The starting design was a 91-residue minibinder directed at a nucleotidyltransferase family protein from Bacteroidales, and it could not be placed on that target with any confidence. The structures and outcomes described here all came from computation, and none was checked by experiment.

Target sequence: MNALIFAAGLGTRLRPLTDSCPKALVEVGGEPMLGRVISRVVAAGADRIVVNVHHFPDMVADYLRRTDFGVDVLVSDERDCLLDTGGGLLKAMPLFDNDEPILLHNADILTDSPLGGQIGAHRASGADATLLVDLRESSRRLLFDGSMRMRGWARADFSEVRPSGLDTSGLEPLAFGGVHVVSRSVEPLLEEYALVHGRAFSITDFYVAVCGRSVIRGFRPAGIYRWYDIGRQTSLAAARTAVGAGLL

Starting binder sequence: MIKVKFYRKGDTIVAVNLKNGKYADYLLFVKKRGKWYVAPSDFDIKEMLEFIKKKGFKEIKEEELPKEVEKTVMIVTGYAESGELHDKPYN

Computed backbone of the complex, before any changes:
């Protein structure tokens, strides 16, 4: 199975820590976050991993070279332009040499969400994409119908809804958790999107644009799991506390 | 010294840090199956403060916090010597 780990973030909210260290190499429990995420996707069955890089790209590449994860780990080098998640995925596509799904995971998310369940749901449904979603407080929400198919996007207060004119009655707003599985079927859609919007774009904006003509589904875990965004200092401190307490 | 304000609505608590008299950051907690967990949120601090106001959270005192929440806040913010973070395993 393939995986792409998003490690290109600037980490500006973690300054001054990230003035000399990429966010992906920030340590939790004495281990770089990137290493934790790679080990997590390997345990879920990934055997071909791409890591995109932008901020301190040689430092990330050196870490990956020094560390044996037991699988192939390749670098997608974005040092010349920050491509965001959608552009980063599109650039990385040629590095995957097979037709297997691609597990997408942010390097700055510490979580024990059930990857096996999410991968299994993706394969069973034949969806183009399967997104980790949950009911939580978020400024922006993805909108799902009763079969958990994505129909749109809204701000938390619904002051903006996409696509315009979408009937949101009966749709459930859920927050996206930064863990997703895509089939190779998204590649021509990504290429088309990039021709219109340029090579730097959010994968969320892409999902919103194509959800009406592709099958994008939500995966909402039934059980309790932990999820930390280490992109804020208080969340990083909480993640370190949880790991120190053996909760992850 | 960091000051922290606490806001609660039902099974949700927000701890908001003040740095130099200004709101700087927060932790969000939710209760699930009788236990309190740190909950994710993508709000910036301004959006979190508006959320607290619009949803009708009530300010509470530290003494009103659940013990699990109080312990986590003390560790994260470095309140009191028992809550100060030791850096060896995490730095």
């Amino acid at each position: 199975m393939n995986a792409l780990i998003f490690a290109a973030g600037l980490g500006t909210r973690l300054r001054p820590l990230t003035d000399s260290c990429p966010k992906a190499l920030v340590e939790v429990g004495g281990e770089p976050m990137l290493g934790r995420v790679i080990s997590r996707v390997v345990a879920a069955g990934a055997d071909r991993i791409v890591v995109n890089v932008h901020h301190f790209p040689d430092m990330v590449a050196d870490y990956l070279r020094r560390t044996d994860f037991g699988v192939d780990v390749l670098v997608s080098d974005e040092r010349d332009c920050l491509l965001d998640t959608g552009g980063g995925l599109l650039k990385a596509m040629p590095l995957f040499d097979n037709d297997e799904p691609i597990l997408l995971h942010n390097a700055d998310i510490l979580t024990d969400s059930p990857l096996g369940g999410q991968i299994g749901a993706h394969r069973a449904s034949g969806a183009d994409a399967t997104l980790l979603v949950d009911l939580r407080e978020s400024s922006r929400r993805l909108l799902f119908d009763g079969s958990m198919r994505m129909r749109g996007w809204a701000r938390a207060d619904f002051s903006e809804v996409r696509p315009s004119g979408l009937d949101t009655s009966g749709l459930e707003p859920l927050a996206f958790g930064g863990v997703h599985v895509v089939s190779r079927s998204v590649e021509p859609l990504l290429e088309e999107y990039a021709l219109v919007h340029g090579r730097a774009f959010s994968i969320t904006d892409f999902y919103v644009a194509v959800c009406g003509r592709s099958v994008i589904r939500g995966f909402r875990p039934a059980g309790i799991y932990r999820w930390y965004d280490i992109g804020r200092q208080t969340s990083l401190a909480a993640a370190r506390t949880a790991v120190g307490a053996g909760l992850l | 010294m960091i000051k922290v304000k606490f806001y609660r609505k039902g099974d949700t608590i927000v701890a908001v840090n003040l740095k130099n008299g200004k709101y700087a950051d927060y932790l969000l907690f939710v209760k699930k199956r009788g236990k309190w967990y740190v909950a994710p949120s993508d709000f910036d601090i301004k959006e979190m403060l508006e959320f607290i106001k619009k949803k009708g959270f009530k300010e509470i005192k530290e003494e009103e916090l659940p013990k699990e929440v109080e312990k986590t806040v003390m560790i994260v913010t470095g309140y009191a010597e028992s809550g100060e973070l030791h850096d060896k395993p995490y730095n």

Each candidate was made from, and compared with, the best design up to that point, called the parent. The first carried L28R+V76N, in the binder's third strand and second helix, where neither original residue had a definable target partner. The prediction for L28R+V76N was that binding deteriorated. Two hydrophobic side chains had become polar, but with the placement still uncertain, no contact could explain the result.

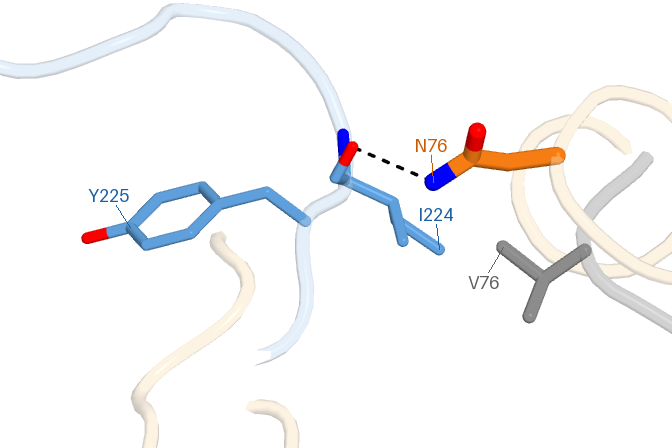
V76N near target I224 and Y225, with the parent laid onto the candidate's pose; in all close-ups the old side chain is gray, the new one orange and target residues blue. Here and below, any dashes link polar atoms that lie close in one sampled model; only those that persist from model to model count as bonds in the text.

S41Y+D42N altered neighbouring loop residues of the binder, whose partners were likewise unknown. The pair left the predicted hold on the target looser than the parent's. No reliable binding mode emerged, and the added bulk at position 41 could not be separated from the lost charge at 42.

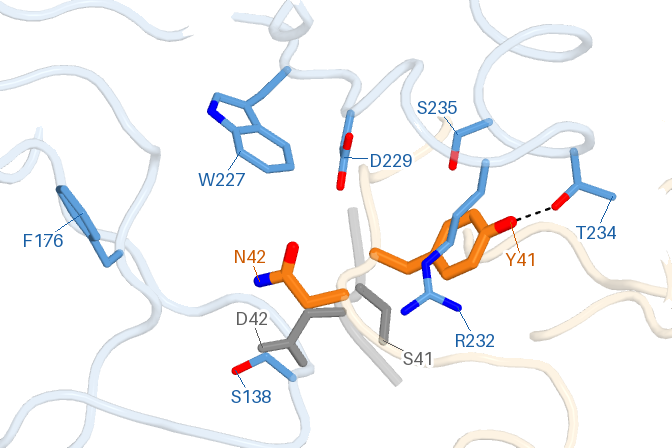
S41Y+D42N with target S138, F176, W227, D229, R232, T234 and S235.

F43S replaced the next residue of that loop, a phenylalanine with no assignable contacts. Against the parent, this candidate lost on predicted affinity. It too lacked a settled position, so the value of the aromatic ring could only be suspected.

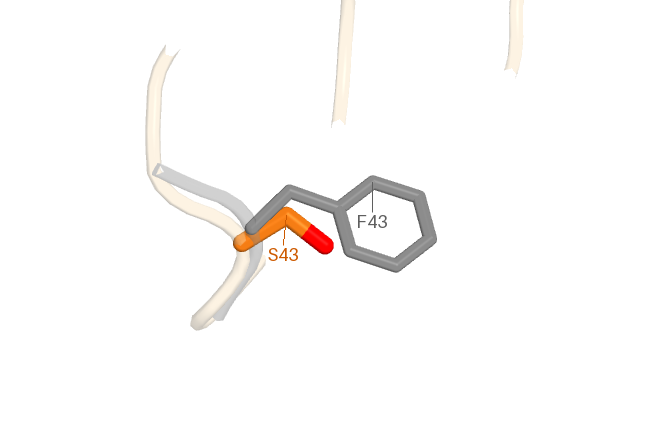
F43S with the parent laid onto the candidate's pose and no target residue near enough to draw.

Y26W enlarged an aromatic residue in the binder's third strand, again one without known partners. Modelled engagement of the target intensified greatly, and the candidate became the parent. The binder now took a defined position, with W26 packed against target R232 and its backbone hydrogen-bonded to target R232 and T234. The broad indole ring may have offered the arginine a better surface, or steadied the strand that presented those backbone groups.

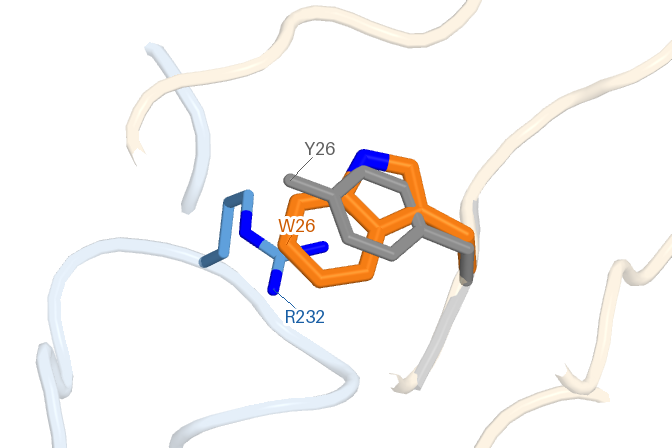
Y26W beside target R232.

L85Y changed a loop leucine that lay against target L17, Q233 and L236 and made a backbone hydrogen bond to target R240. Computed affinity held about steady, and the parent was kept. The tyrosine gave up the other contacts but packed against Q233 and hydrogen-bonded to it, apparently an even exchange.

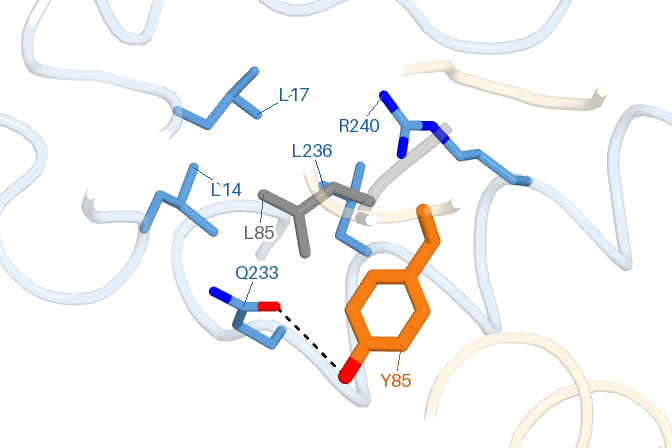
L85Y among target L14, L17, Q233, L236 and R240.

L27R+F43M replaced a strand leucine resting on target T234 and A238, together with the loop phenylalanine covering target E137, S138 and S139. The verdict here was that predicted binding deteriorated sharply. The binder could no longer be placed reliably. A long, charged arginine probably fitted poorly against those small helix residues, although losing the aromatic ring could also have been responsible.

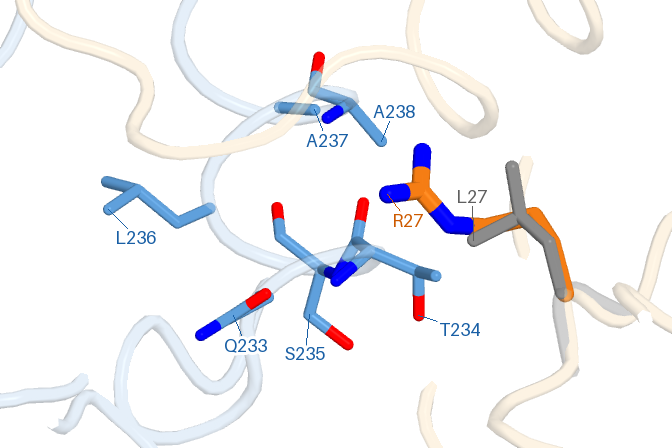
L27R against target residues Q233 through A238, with the candidate laid onto the parent's pose.

In R33K+E47A, the binder's loop arginine had leaned on target I224, while its first-helix glutamate had only grazed target S139. These substitutions loosened the modelled grip. K33 still met I224, and A47 had no consistent partner. Elsewhere, binder L85 lost its contacts with target Q233, L236 and R240, which suggested an indirect cost that could not be assigned to either substitution alone.

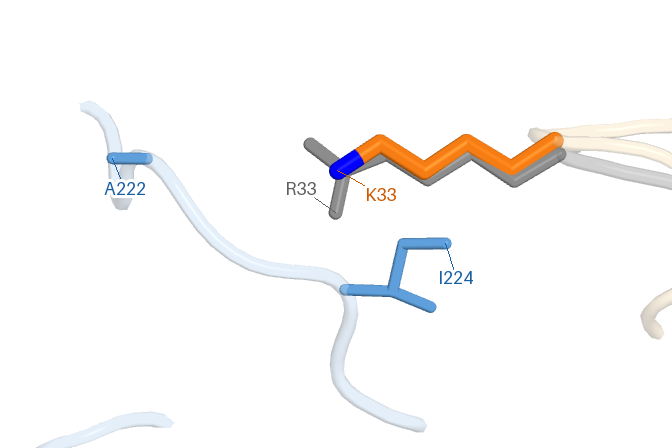
R33K beside target A222 and I224.

P40A removed a loop proline that nestled against target R136 and W227. Compared with the parent, the candidate lost heavily on predicted affinity. Its position on the target became uncertain. Proline both supplies a nonpolar ring and restricts the backbone, so alanine may have sacrificed packing and loop shape together.

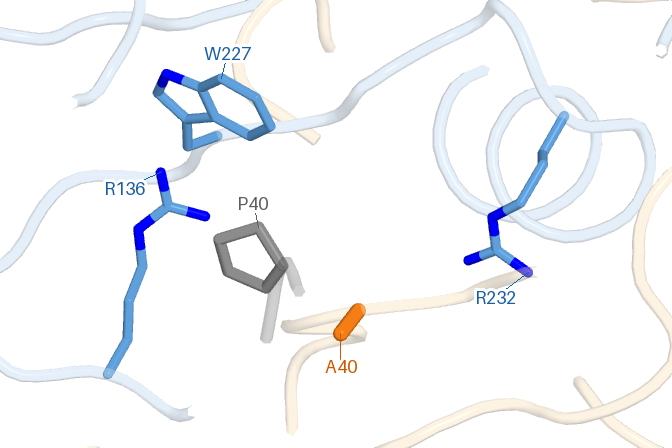
P40A near target R136, W227 and R232, with the candidate laid onto the parent's pose.

L28I+S41G changed a third-strand leucine with no persistent target contact and a loop serine that hydrogen-bonded to the backbone of target E137. Predicted engagement waned markedly. I28 also found no steady partner, and G41 merely brushed E137. Binder V38 lost its packing against target A238, while binder E47 gained a salt bridge to target R140. The missing hydrogen bond and a more flexible loop were plausible causes, but the isoleucine could have contributed.

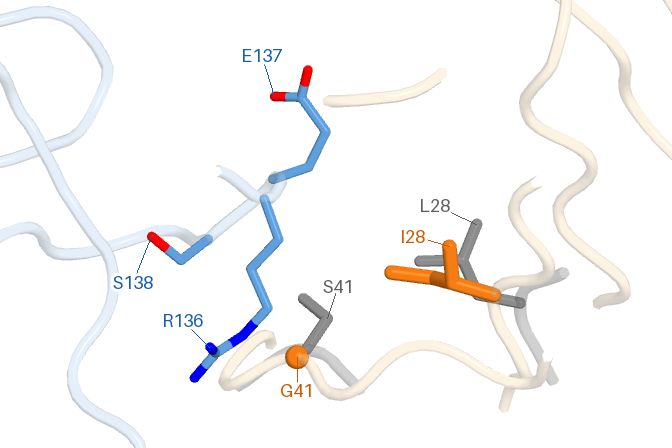
L28I+S41G with target R136, E137 and S138.

D42N, now made alone, altered a loop aspartate that packed against target S138 and S139, hydrogen-bonded to the side chain and backbone of S139, and formed a salt bridge with target R140. Computed affinity declined steeply, and no dependable binding mode remained. Because asparagine is nearly the same size as aspartate but neutral, the result pointed to a need for the carboxylate, as a charge or as a hydrogen-bond acceptor.

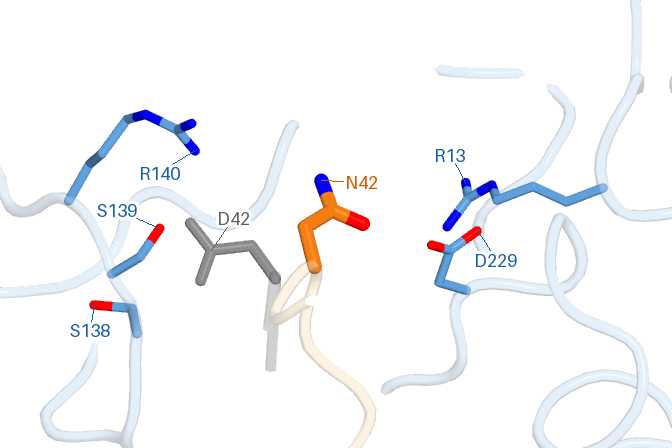
D42N near target R13, S138, S139, R140 and D229, with the candidate laid onto the parent's pose.

I75G stripped the side chain from a second-helix residue that pressed on target T241. The upshot was that predicted binding improved, and I75G was carried forward alongside Y26W. G75 scarcely reached T241, but binder K32 now packed against target I224, and binder Y79 against target R240. Binder W26 lost its backbone bond to target T234, and binder V38 and L85 lost their packing against target A238 and Q233, respectively. Although glycine usually destabilizes a helix, removing bulk here may have let the surrounding surfaces settle together more favorably.

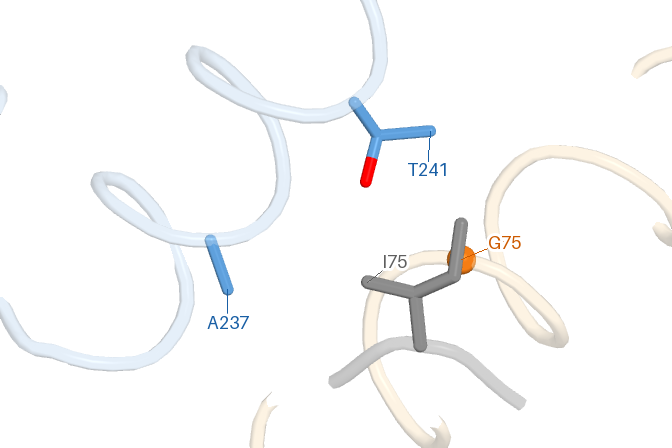
I75G opposite target A237 and T241.

W26Y restored the original tyrosine where the tryptophan had packed against target R232 and made a backbone hydrogen bond to it. The reversal left the predicted hold looser. Y26 kept both interactions, although binder F43 came away from target E137. The contacts at position 26 therefore did not explain the difference, but tryptophan had now been preferred in two backgrounds.

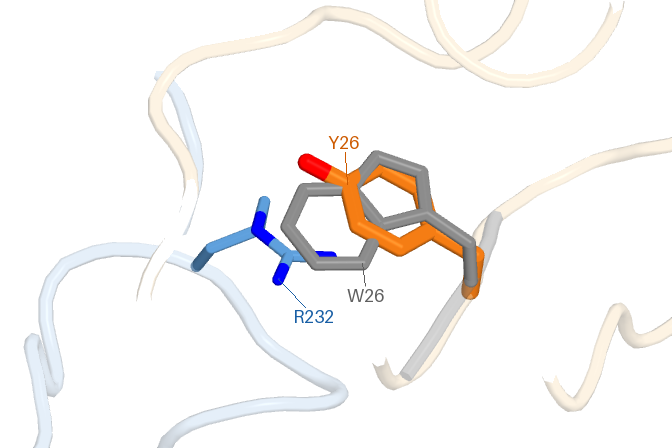
W26Y beside target R232.

L85I altered the loop leucine, which in this parent made a backbone hydrogen bond to target R240. The candidate roughly tied with the parent on predicted affinity and was not adopted. I85 lacked that bond and lay against target Q233 instead. Together with the tyrosine result, this suggested that the position tolerated various large side chains.

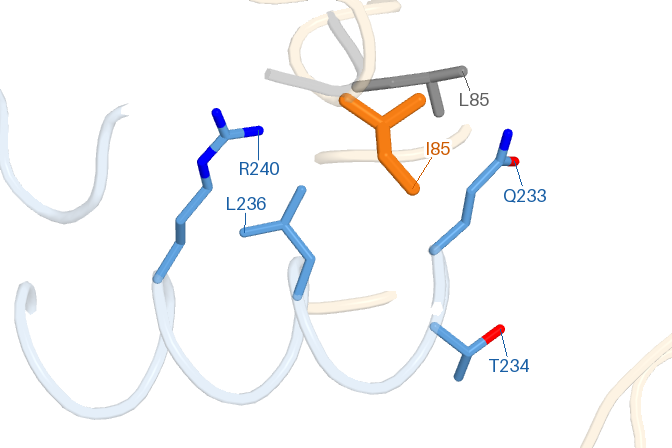
L85I with target Q233, T234, L236 and R240.

T72N+K88Y replaced a second-helix threonine in light contact with target T241 and a loop lysine with no regular partner. Modelled engagement fell away severely, and the binder's placement became unreliable. The sparse original contacts did not account for so large an effect, and neither substitution was tried alone.

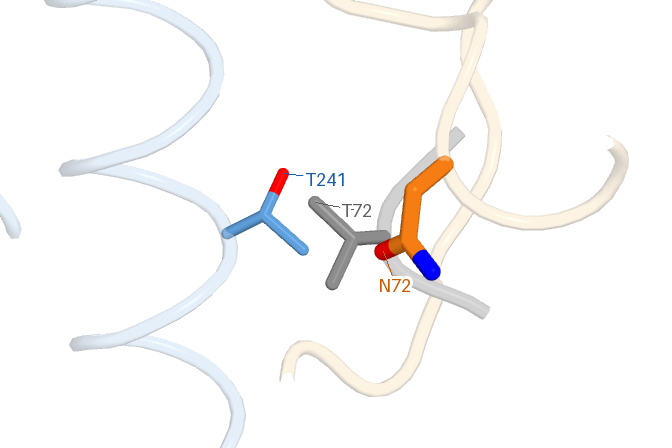
T72N near target T241, with the candidate laid onto the parent's pose.

K32S+P40Q shortened the third-strand lysine lying on target I224 and replaced the loop proline seated against target R136 and W227. Expected affinity declined greatly. S32 hardly reached I224, while Q40 packed against target W227 and Y228 but no longer against R136. Binder W26 regained its backbone bond to target T234. The result agreed with the need for proline inferred from P40A, though reduced packing at position 32 may have added to the cost.

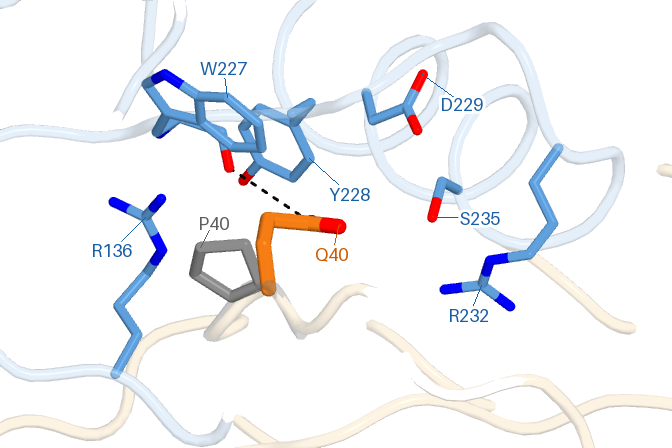
P40Q among target R136, W227, Y228, D229, R232 and S235.

N17F+D87L changed a second-strand asparagine without a stable target contact and a loop aspartate that packed against target R240 and hydrogen-bonded to the backbone of target G29. The prediction was that binding improved, and the candidate became the parent. F17 packed against target T234, which L87 touched lightly, and the binder shifted on the target. Binder W26 recovered its backbone bond to T234, binder T72 and L85 gained packing against target A238 and Q233, respectively, and binder D25 stopped packing against target R232. Added nonpolar surface around T234 probably favored the new seating, but the credit belonged to the pair.

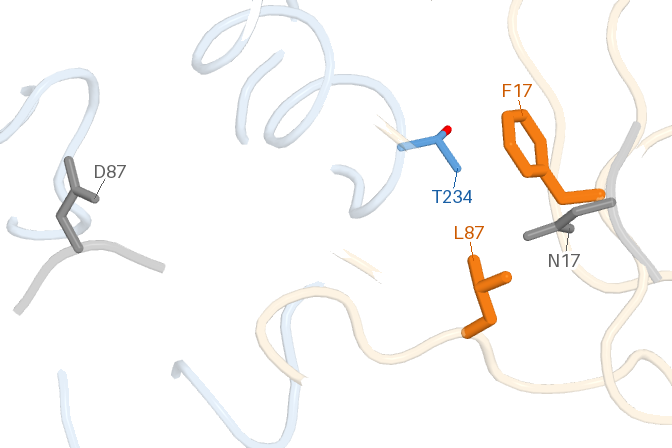
N17F+D87L around target T234, with the parent laid onto the candidate's pose.

The best design overall thus carried N17F+Y26W+I75G+D87L. It had a confidently modelled interface and was predicted to bind far better than the starting design.

Final binder sequence: MIKVKFYRKGDTIVAVFLKNGKYADWLLFVKKRGKWYVAPSDFDIKEMLEFIKKKGFKEIKEEELPKEVEKTVMGVTGYAESGELHLKPYN

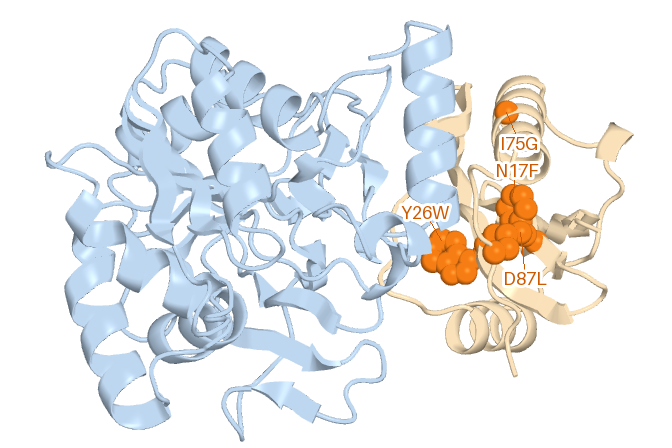
The whole final complex, with the target pale blue, the binder pale orange and the side chains that differ from the start as orange spheres.

Taken together, the predictions favored a binder that engaged two neighbouring parts of this target. The first, the loop from R136 to S139 with nearby W227, was met by binder residues 40 to 43. Single substitutions supported a rigid proline at 40 and an aspartate at 42, which in the final complex hydrogen-bonded to target S139, although its earlier salt bridge was absent. Less direct evidence favored a small hydrogen-bonding serine at 41 and an aromatic ring at 43.

The second part ran from target R232 along the helix to T241. Here the predictions favored tryptophan at binder position 26 against R232, glycine over isoleucine at 75, and the hydrophobic pair F17 and L87 near T234. Binder D25 formed a salt bridge with target R232, while binder L27, T72, V76 and Y79 covered the helix, and binder K32, R33 and Y37 extended the interface to target I224, though none of these was varied alone. Binder position 85 accepted leucine, isoleucine or tyrosine about equally. The predictions argued against neutralizing binder D42, replacing P40 or returning W26 to tyrosine and, more tentatively because the substitutions came in pairs, against putting arginine or asparagine on the surface facing target A237 and A238.